Substitutions in a minibinder against a DUF2383 protein

The target is a bacterial DUF2383 domain-containing protein.

Target sequence: MKKEDKILVKLNDVFLMNEAIEKTYEKTCEKASNTSTKAFLKEKSLERHNFGEMLQDEIKKFDTNVEESIMTRRRYHLYMKSFSSLLQIENNRDLLNAIYDVELLCIEKYNKLLREINLSLSLCRLLVKQQDNIQNGMRLIKKELVFIK

Starting minibinder sequence: GAEALKRELERMEGELRRLDAKYARLTAKAKTGEQKQAVQQTRIAIQALLRAYQQLKYTYSDTLDAQ

The two are predicted to dock like this:
Amino acid sequence: MKKEDKILVKLNDVFLMNEAIEKTYEKTCEKASNTSTKAFLKEKSLERHNFGEMLQDEIKKFDTNVEESIMTRRRYHLYMKSFSSLLQIENNRDLLNAIYDVELLCIEKYNKLLREINLSLSLCRLLVKQQDNIQNGMRLIKKELVFIK
Amino acid sequence: GAEALKRELERMEGELRRLDAKYARLTAKAKTGEQKQAVQQTRIAIQALLRAYQQLKYTYSDTLDAQ
């Protein structure tokens, strides 16, 4: 596999995961009862929409179309299935913990891509900035969990 | 503690500024293979430092929240 193909596959995976998170947080926001949690989910869903747009712009710079494969569609649906468990959580503390775990998985995927040595500088800076935003959200969740006991 | 982490973050920020300036200068002048290799090496250094900086920034923020 060419070096660019390895980066593109991982970048597409990060993109698909963010798309699934955007949709999941949107749906979870509609069902959640806690006002602070709803506000967080709404904000993060909008943020994930923006992440997706910027990642797609980076994907378009590659000379290979990987987005339309059957594997890509299956990977998105796997993320959606995995994340759909958030929709079943009624307890706010349990919901916040589940959101934190989703965010942690996302950080791990960003790290995996960031370890590629042939990233363009523009892509590297974008990924670091998006990861920073994700980690800030995770920190806010931890503070809320301490507060609500 | 938190003061040591803050000082290290500030050091890394300065190094990032230095490397960004170097990258811009090298990119503006790169014509030969040797010059393009220097651009590539600088890009890799910035990438590594950005990763390290982000990890330390998270540690610092987490430390402040625990206080």

All structures and outcomes here come from computational predictions of the binding interface, not from measurements.

The first variant changes the binder's Tyr23 to Phe, Ile46 to Leu, Lys57 to Asn and Asp65 to Gln. Tyr23, on the first helix, and Ile46, on the second, rest against target Leu121, while Lys57 and Asp65 form salt bridges with target Asp132 and Arg139. Will these substitutions let the binder engage the target more strongly? No, less strongly, by prediction, so the starting design remains the running best. The variant cannot be placed reliably on the target. Losing the charge pairs may matter, but no substitution can be singled out.

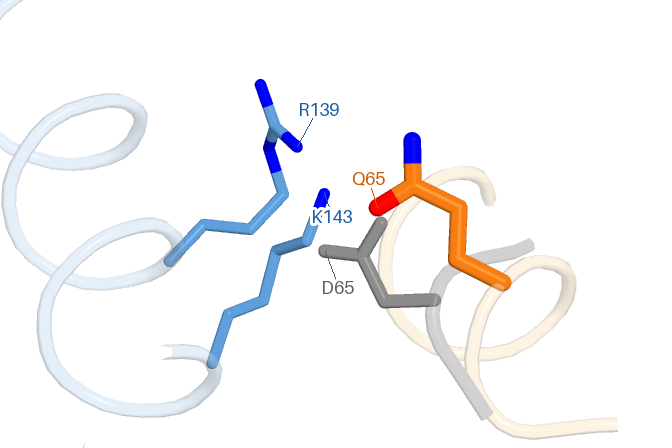
Asp65 to Gln, laid onto the earlier pose near target Arg139 and Lys143, with the old side chain gray, the new one orange and target residues blue. Here and below, any dashes link polar atoms that lie close in one sampled model; the text goes by what most predictions agree on, which may be fewer bonds.

Leu50, on the binder's second helix, lies against target Cys124 and Arg125. Would you expect Leu50 to Phe to destabilise the complex? Yes, the complex is predicted to be destabilised. The binder's position becomes uncertain, perhaps because a rigid aromatic ring is too bulky for the space leucine fills.

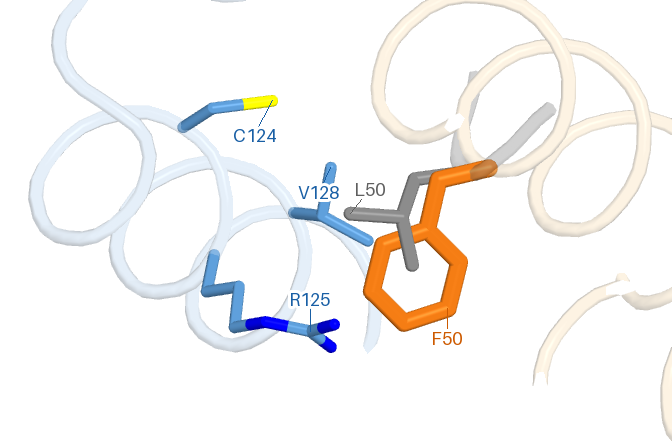
Leu50 to Phe, laid onto the earlier pose beside target Cys124, Arg125 and Val128.

Farther along that helix, Ser61 sits against target Arg139. Does Ser61 to Gly strengthen or weaken the complex? It greatly strengthens the modelled complex, and this variant becomes the running best. Gly61 only grazes Arg139, but binder Tyr58 now meets that arginine, binder Asp62 pairs with target Lys142, and binder Ile44 reaches target Ile117. Glycine usually costs a helix some stability, but here removing a side chain may let the neighbours settle closer.

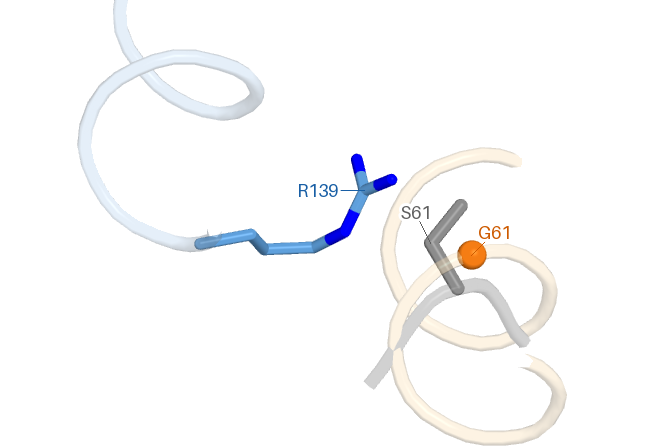
Ser61 to Gly, beside target Arg139.

Binder Gln47 hydrogen-bonds to the backbone of target Leu119 and touches both Leu119 and Cys124. Should the Gln47 to Phe variant be considered a downgrade from the running best? Yes, a large predicted downgrade, with no dependable binding arrangement. Phenylalanine's side chain cannot make that hydrogen bond and may crowd the target backbone.

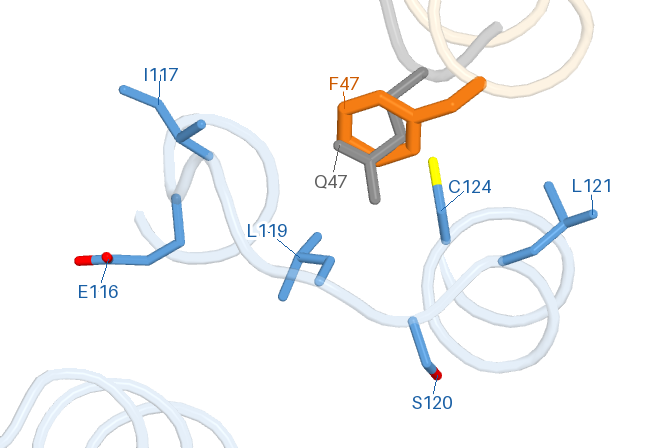
Gln47 to Phe, among target Ile117, Leu119 and Cys124.

Binder Arg43 hydrogen-bonds to the target backbone at Ile117 and Leu119 and touches Asn118 and Leu121. Binder Gln54 contacts target Val128 and Asp132 and hydrogen-bonds to Gln135. Will Arg43 to Tyr with Gln54 to Thr let the binder engage more strongly? No, it is predicted to engage far less strongly, and where it would sit is unclear. Both long polar side chains are gone, which plausibly costs their hydrogen bonds, though the blame cannot be divided.

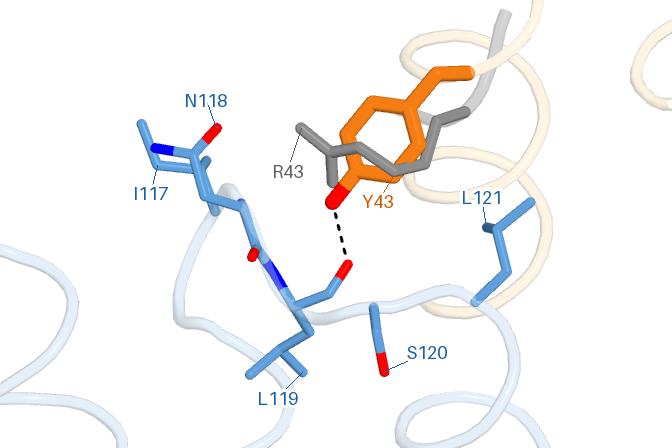
Arg43 to Tyr, beside target Ile117, Asn118, Leu119 and Leu121.

Binder Tyr58 leans on target Gln135 and Arg139. Would you expect Tyr58 to Gln to destabilise the complex? Yes, the computed complex is greatly destabilised, and no trustworthy placement emerges. A flat ring offers a broad surface to those long target side chains, which flexible glutamine alone probably cannot replace.

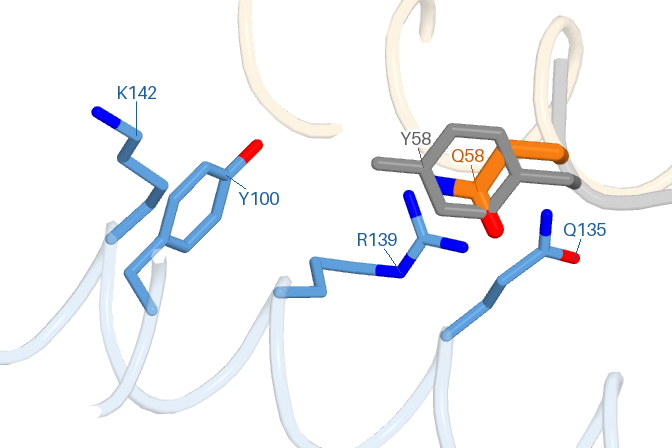
Tyr58 to Gln, near target Tyr100, Gln135 and Arg139.

Binder Ile44 makes a hydrophobic contact with Ile117 in a target loop. Does Ile44 to Lys strengthen or weaken the complex? It weakens it sharply in the prediction. The new contacts cannot be read with confidence, but a charged amine is probably a poor neighbour for the target's nonpolar isoleucine.

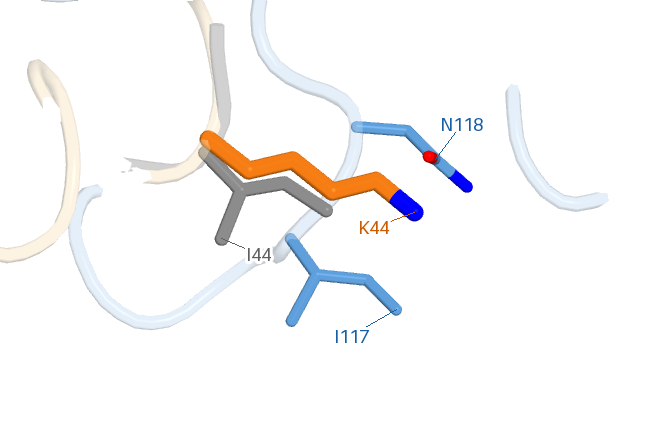
Ile44 to Lys, beside target Ile117 and Asn118.

On the binder's first helix, Asp20 forms a salt bridge with target Arg125. Is the Asp20 to Asn variant a downgrade from the running best? Yes, it is computed to be a severe one, leaving the binding geometry unresolved. Asparagine has nearly the shape of aspartate without its charge, which suggests that the charge is what counts here.

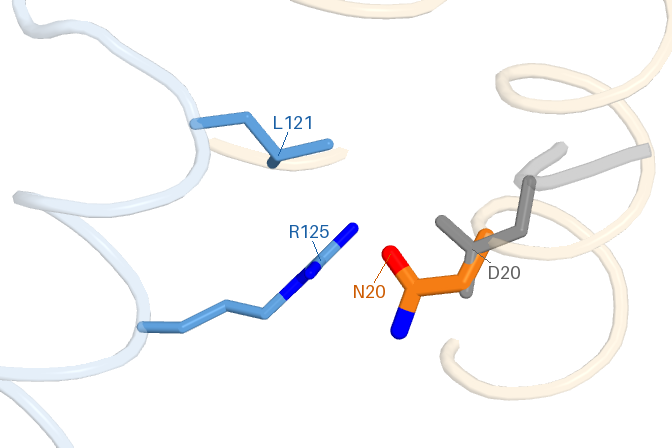
Asp20 to Asn, near target Leu121 and Arg125.

Another variant combines Tyr23 to Arg, Arg43 to Leu, Arg51 to Lys and Asp65 to Ala. In the running best, Tyr23 touches target Leu121, Arg43 bonds to the target's loop backbone, Arg51 touches target Leu114 near the like-charged Arg115, and Asp65 pairs with target Arg139 and Lys143. Will the binder engage more strongly? No, about as strongly, by prediction, and the running best stands.

The binder adopts a different pose. Arg23 now hydrogen-bonds to the backbone of target Ile117, Leu43 meets target Arg115 and Ile117, Lys51 meets target Val128, and Ala65 has no lasting partner. These contacts may offset those lost, so the result says little about what the earlier pose tolerates.

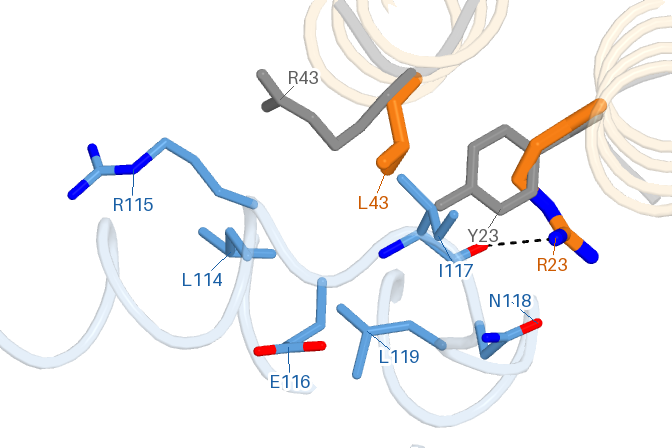
Arg43 to Leu and Tyr23 to Arg near target Arg115 and Ile117, with the old binder laid onto the new pose.

Binder Tyr58 still rests on target Gln135 and Arg139. Would you expect Tyr58 to Ile to destabilise the complex? Yes, the predicted loss of stability is large, and the binder has no well-defined seat. Since polar glutamine and nonpolar isoleucine both fare badly as lone substitutions, tyrosine's shape and reach seem to matter more than hydrophobicity alone.

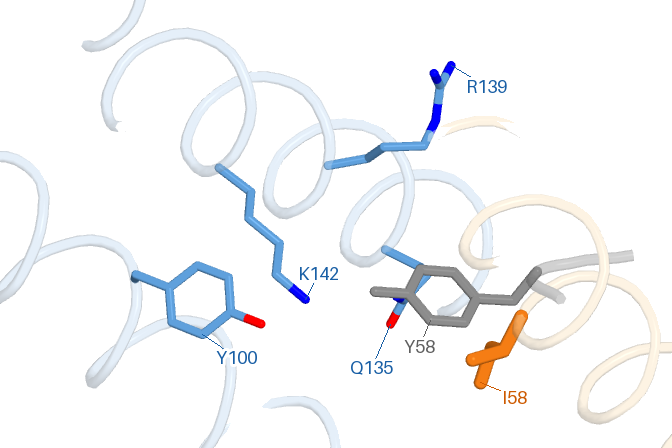
Tyr58 to Ile, near target Tyr100, Gln135 and Arg139.

Binder Asp20 pairs with target Arg125, and binder Arg43 holds the target backbone at Ile117 and Leu119. Does Asp20 to Trp with Arg43 to Tyr strengthen or weaken the complex? It weakens the modelled complex greatly, leaving no reliable contacts to inspect. The lost negative charge could be enough, as Asp20 to Asn suggests, so the share due to Tyr43 remains unknown.

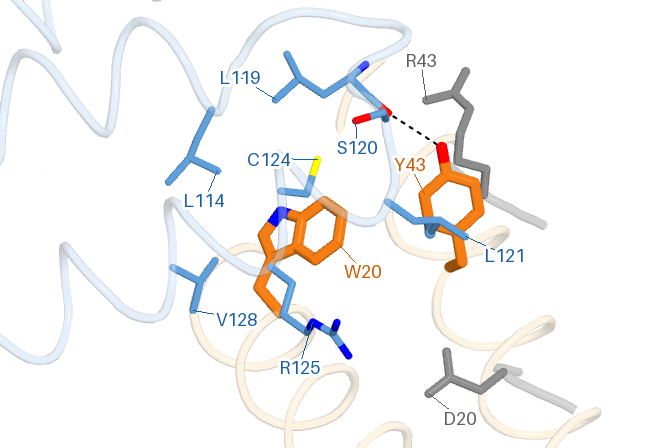
Arg43 to Tyr and Asp20 to Trp, near target Leu119, Leu121 and Arg125.

Binder Gln54 touches target Val128 and Asp132 and hydrogen-bonds to Gln135, while one helical turn away Tyr58 covers target Gln135 and Arg139. Should Gln54 to Tyr with Tyr58 to Asn be considered a downgrade? No, it is a large predicted upgrade, and both substitutions enter the running best.

Tyr54 spreads over target Val128, Lys129 and Asp132, and Asn58 hydrogen-bonds to target Asp132 and Asn136. The pose shifts, bringing binder Gln40 to target Asn118 and giving binder Arg43 further loop contacts. Binder Ile44 and Arg51 leave target Ile117 and Leu114, and binder Lys57 loses its salt bridge. The new ring and hydrogen bonds may outweigh the ring lost at position 58, but the gain belongs to the pair.

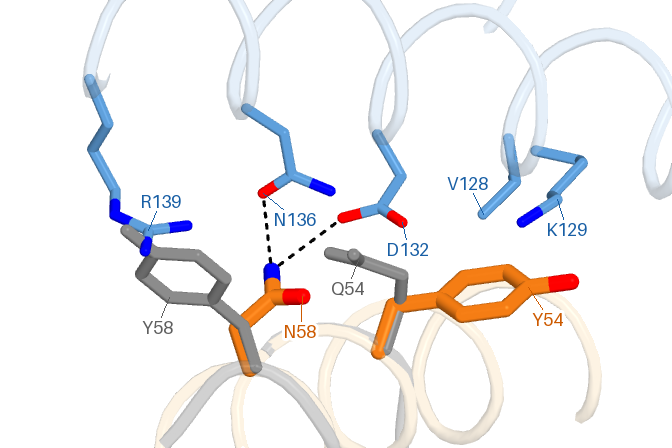
Gln54 to Tyr and Tyr58 to Asn near target Val128, Lys129, Asp132 and Asn136, with the old binder laid onto the new pose.

In this pose, binder Gln47 hydrogen-bonds to the backbone of target Leu114 and touches Leu114 and Cys124. Will Gln47 to His let the binder engage more strongly? Yes, stronger engagement is predicted, and His47 is carried forward. It keeps the hydrogen bond while nestling against target Ile117, Leu119 and Cys124. Binder Arg51 and Lys57 regain contact with the target, although the loop contacts just gained by Gln40 and Arg43 disappear. Histidine probably suits this site because it offers a compact ring that, unlike phenylalanine's, can hydrogen-bond.

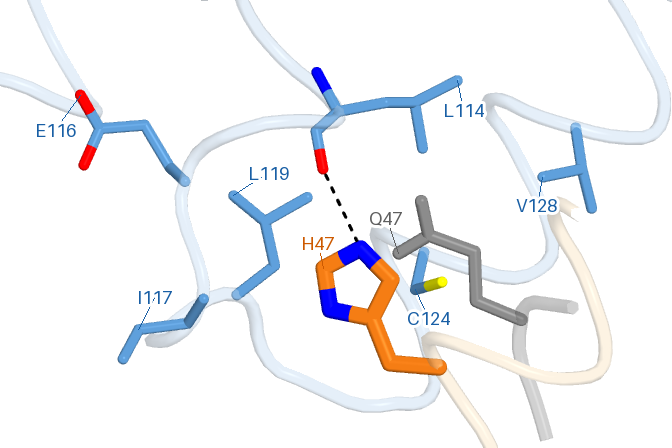
Gln47 to His, among target Leu114, Ile117, Leu119 and Cys124.

Binder Gln35 has no consistent contact with the target, whereas Tyr54 lies on target Val128 and Asp132. Would you expect Gln35 to Asp with Tyr54 to His to destabilise the complex? Yes, it is expected to be less stable. Asp35 also lacks a partner, while His54 keeps the same neighbours and adds a hydrogen bond to target Asp132, and binder Asp62 pairs with target Arg139. These contacts do not explain the decline. The smaller ring, or aspartate's poor fit within helices, might contribute.

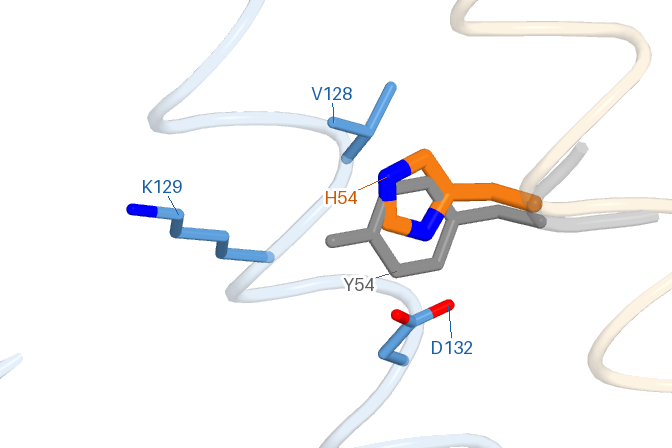
Tyr54 to His, beside target Val128, Lys129 and Asp132.

Now take Arg11 to Ile, Gln41 to Ala, His47 to Gln and Tyr54 to Asn. Binder Arg11 and Gln41 make no persistent target contact, His47 bonds to the backbone of target Leu114, and Tyr54 covers target Val128 and Asp132. Does this combination strengthen or weaken the complex? It weakens the predicted complex severely, and no convincing pose remains. Undoing the favourable His47 and removing the ring at position 54 are the likeliest causes, though their effects are not separated.

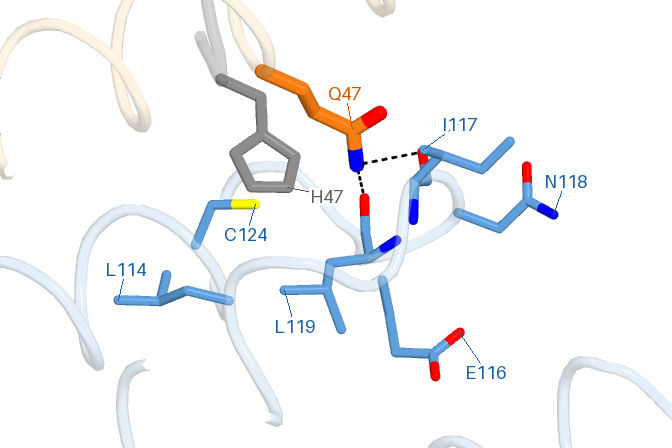
His47 to Gln, among target Leu114, Ile117, Leu119 and Cys124.

Consider Gln40 to Glu, Arg51 to Val, Asn58 to Tyr and Asp62 to Val. Binder Gln40 has no steady partner, and Arg51 touches target Leu114 close to the positive Arg115. Binder Asn58 touches target Gln135 and hydrogen-bonds to Arg139, which binder Asp62 only brushes. Is this variant a downgrade from the running best? No, it is a predicted upgrade, and all four substitutions are kept.

Val51 retains target Leu114 without the like-charge encounter, Tyr58 lies across target Gln135 and Arg139, and Val62 meets that same arginine, which also hydrogen-bonds to the backbone of binder Gly61. Glu40 only skims target Asn118. Less repulsion and fuller packing around Arg139 may both help, but no substitution is tested alone.

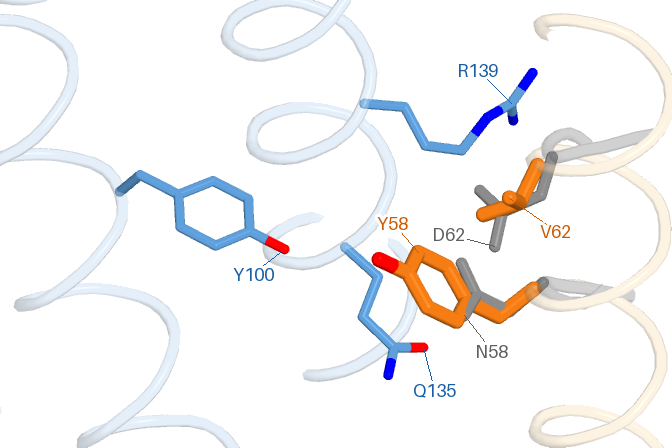
Asn58 to Tyr and Asp62 to Val, near target Tyr100, Gln135 and Arg139.

That variant is the best overall, and it is predicted to be far better than the start. It carries Glu40, His47, Val51, Tyr54, Gly61 and Val62, with Tyr58 restored.

Final sequence: GAEALKRELERMEGELRRLDAKYARLTAKAKTGEQKQAVEQTRIAIHALLVAYYQLKYTYGVTLDAQ

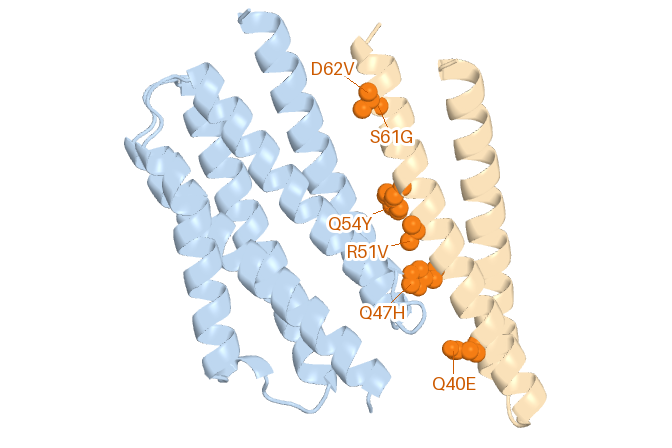
The whole final complex, with the target pale blue, the binder pale orange and side chains that differ from the start as orange spheres.

The predictions favour a binder whose second helix carries most of the interface, supported from the first by a negative Asp20 facing target Arg125. At the target's loop, they favour side chains that hydrogen-bond to backbone, as binder Arg43 and His47 do. Nearby, binder Tyr23 and Ile46 cover target Leu121, and the aliphatic Leu50 and Val51 meet target Cys124 and Leu114. Along the target helix, the preferred combination has tyrosines at binder positions 54 and 58, with a minimal Gly61, a nonpolar Val62 and an acidic Asp65 around target Arg139.

The predictions disfavour neutralising binder Asp20, placing phenylalanine at position 47 or 50, and putting lysine at position 44 while it faces target Ile117. They also disfavour replacing Tyr58 with glutamine or isoleucine alone. Its ring is given up successfully only when Asn58 arrives with Tyr54 and the pose shifts, so each preference is best judged together with its neighbours.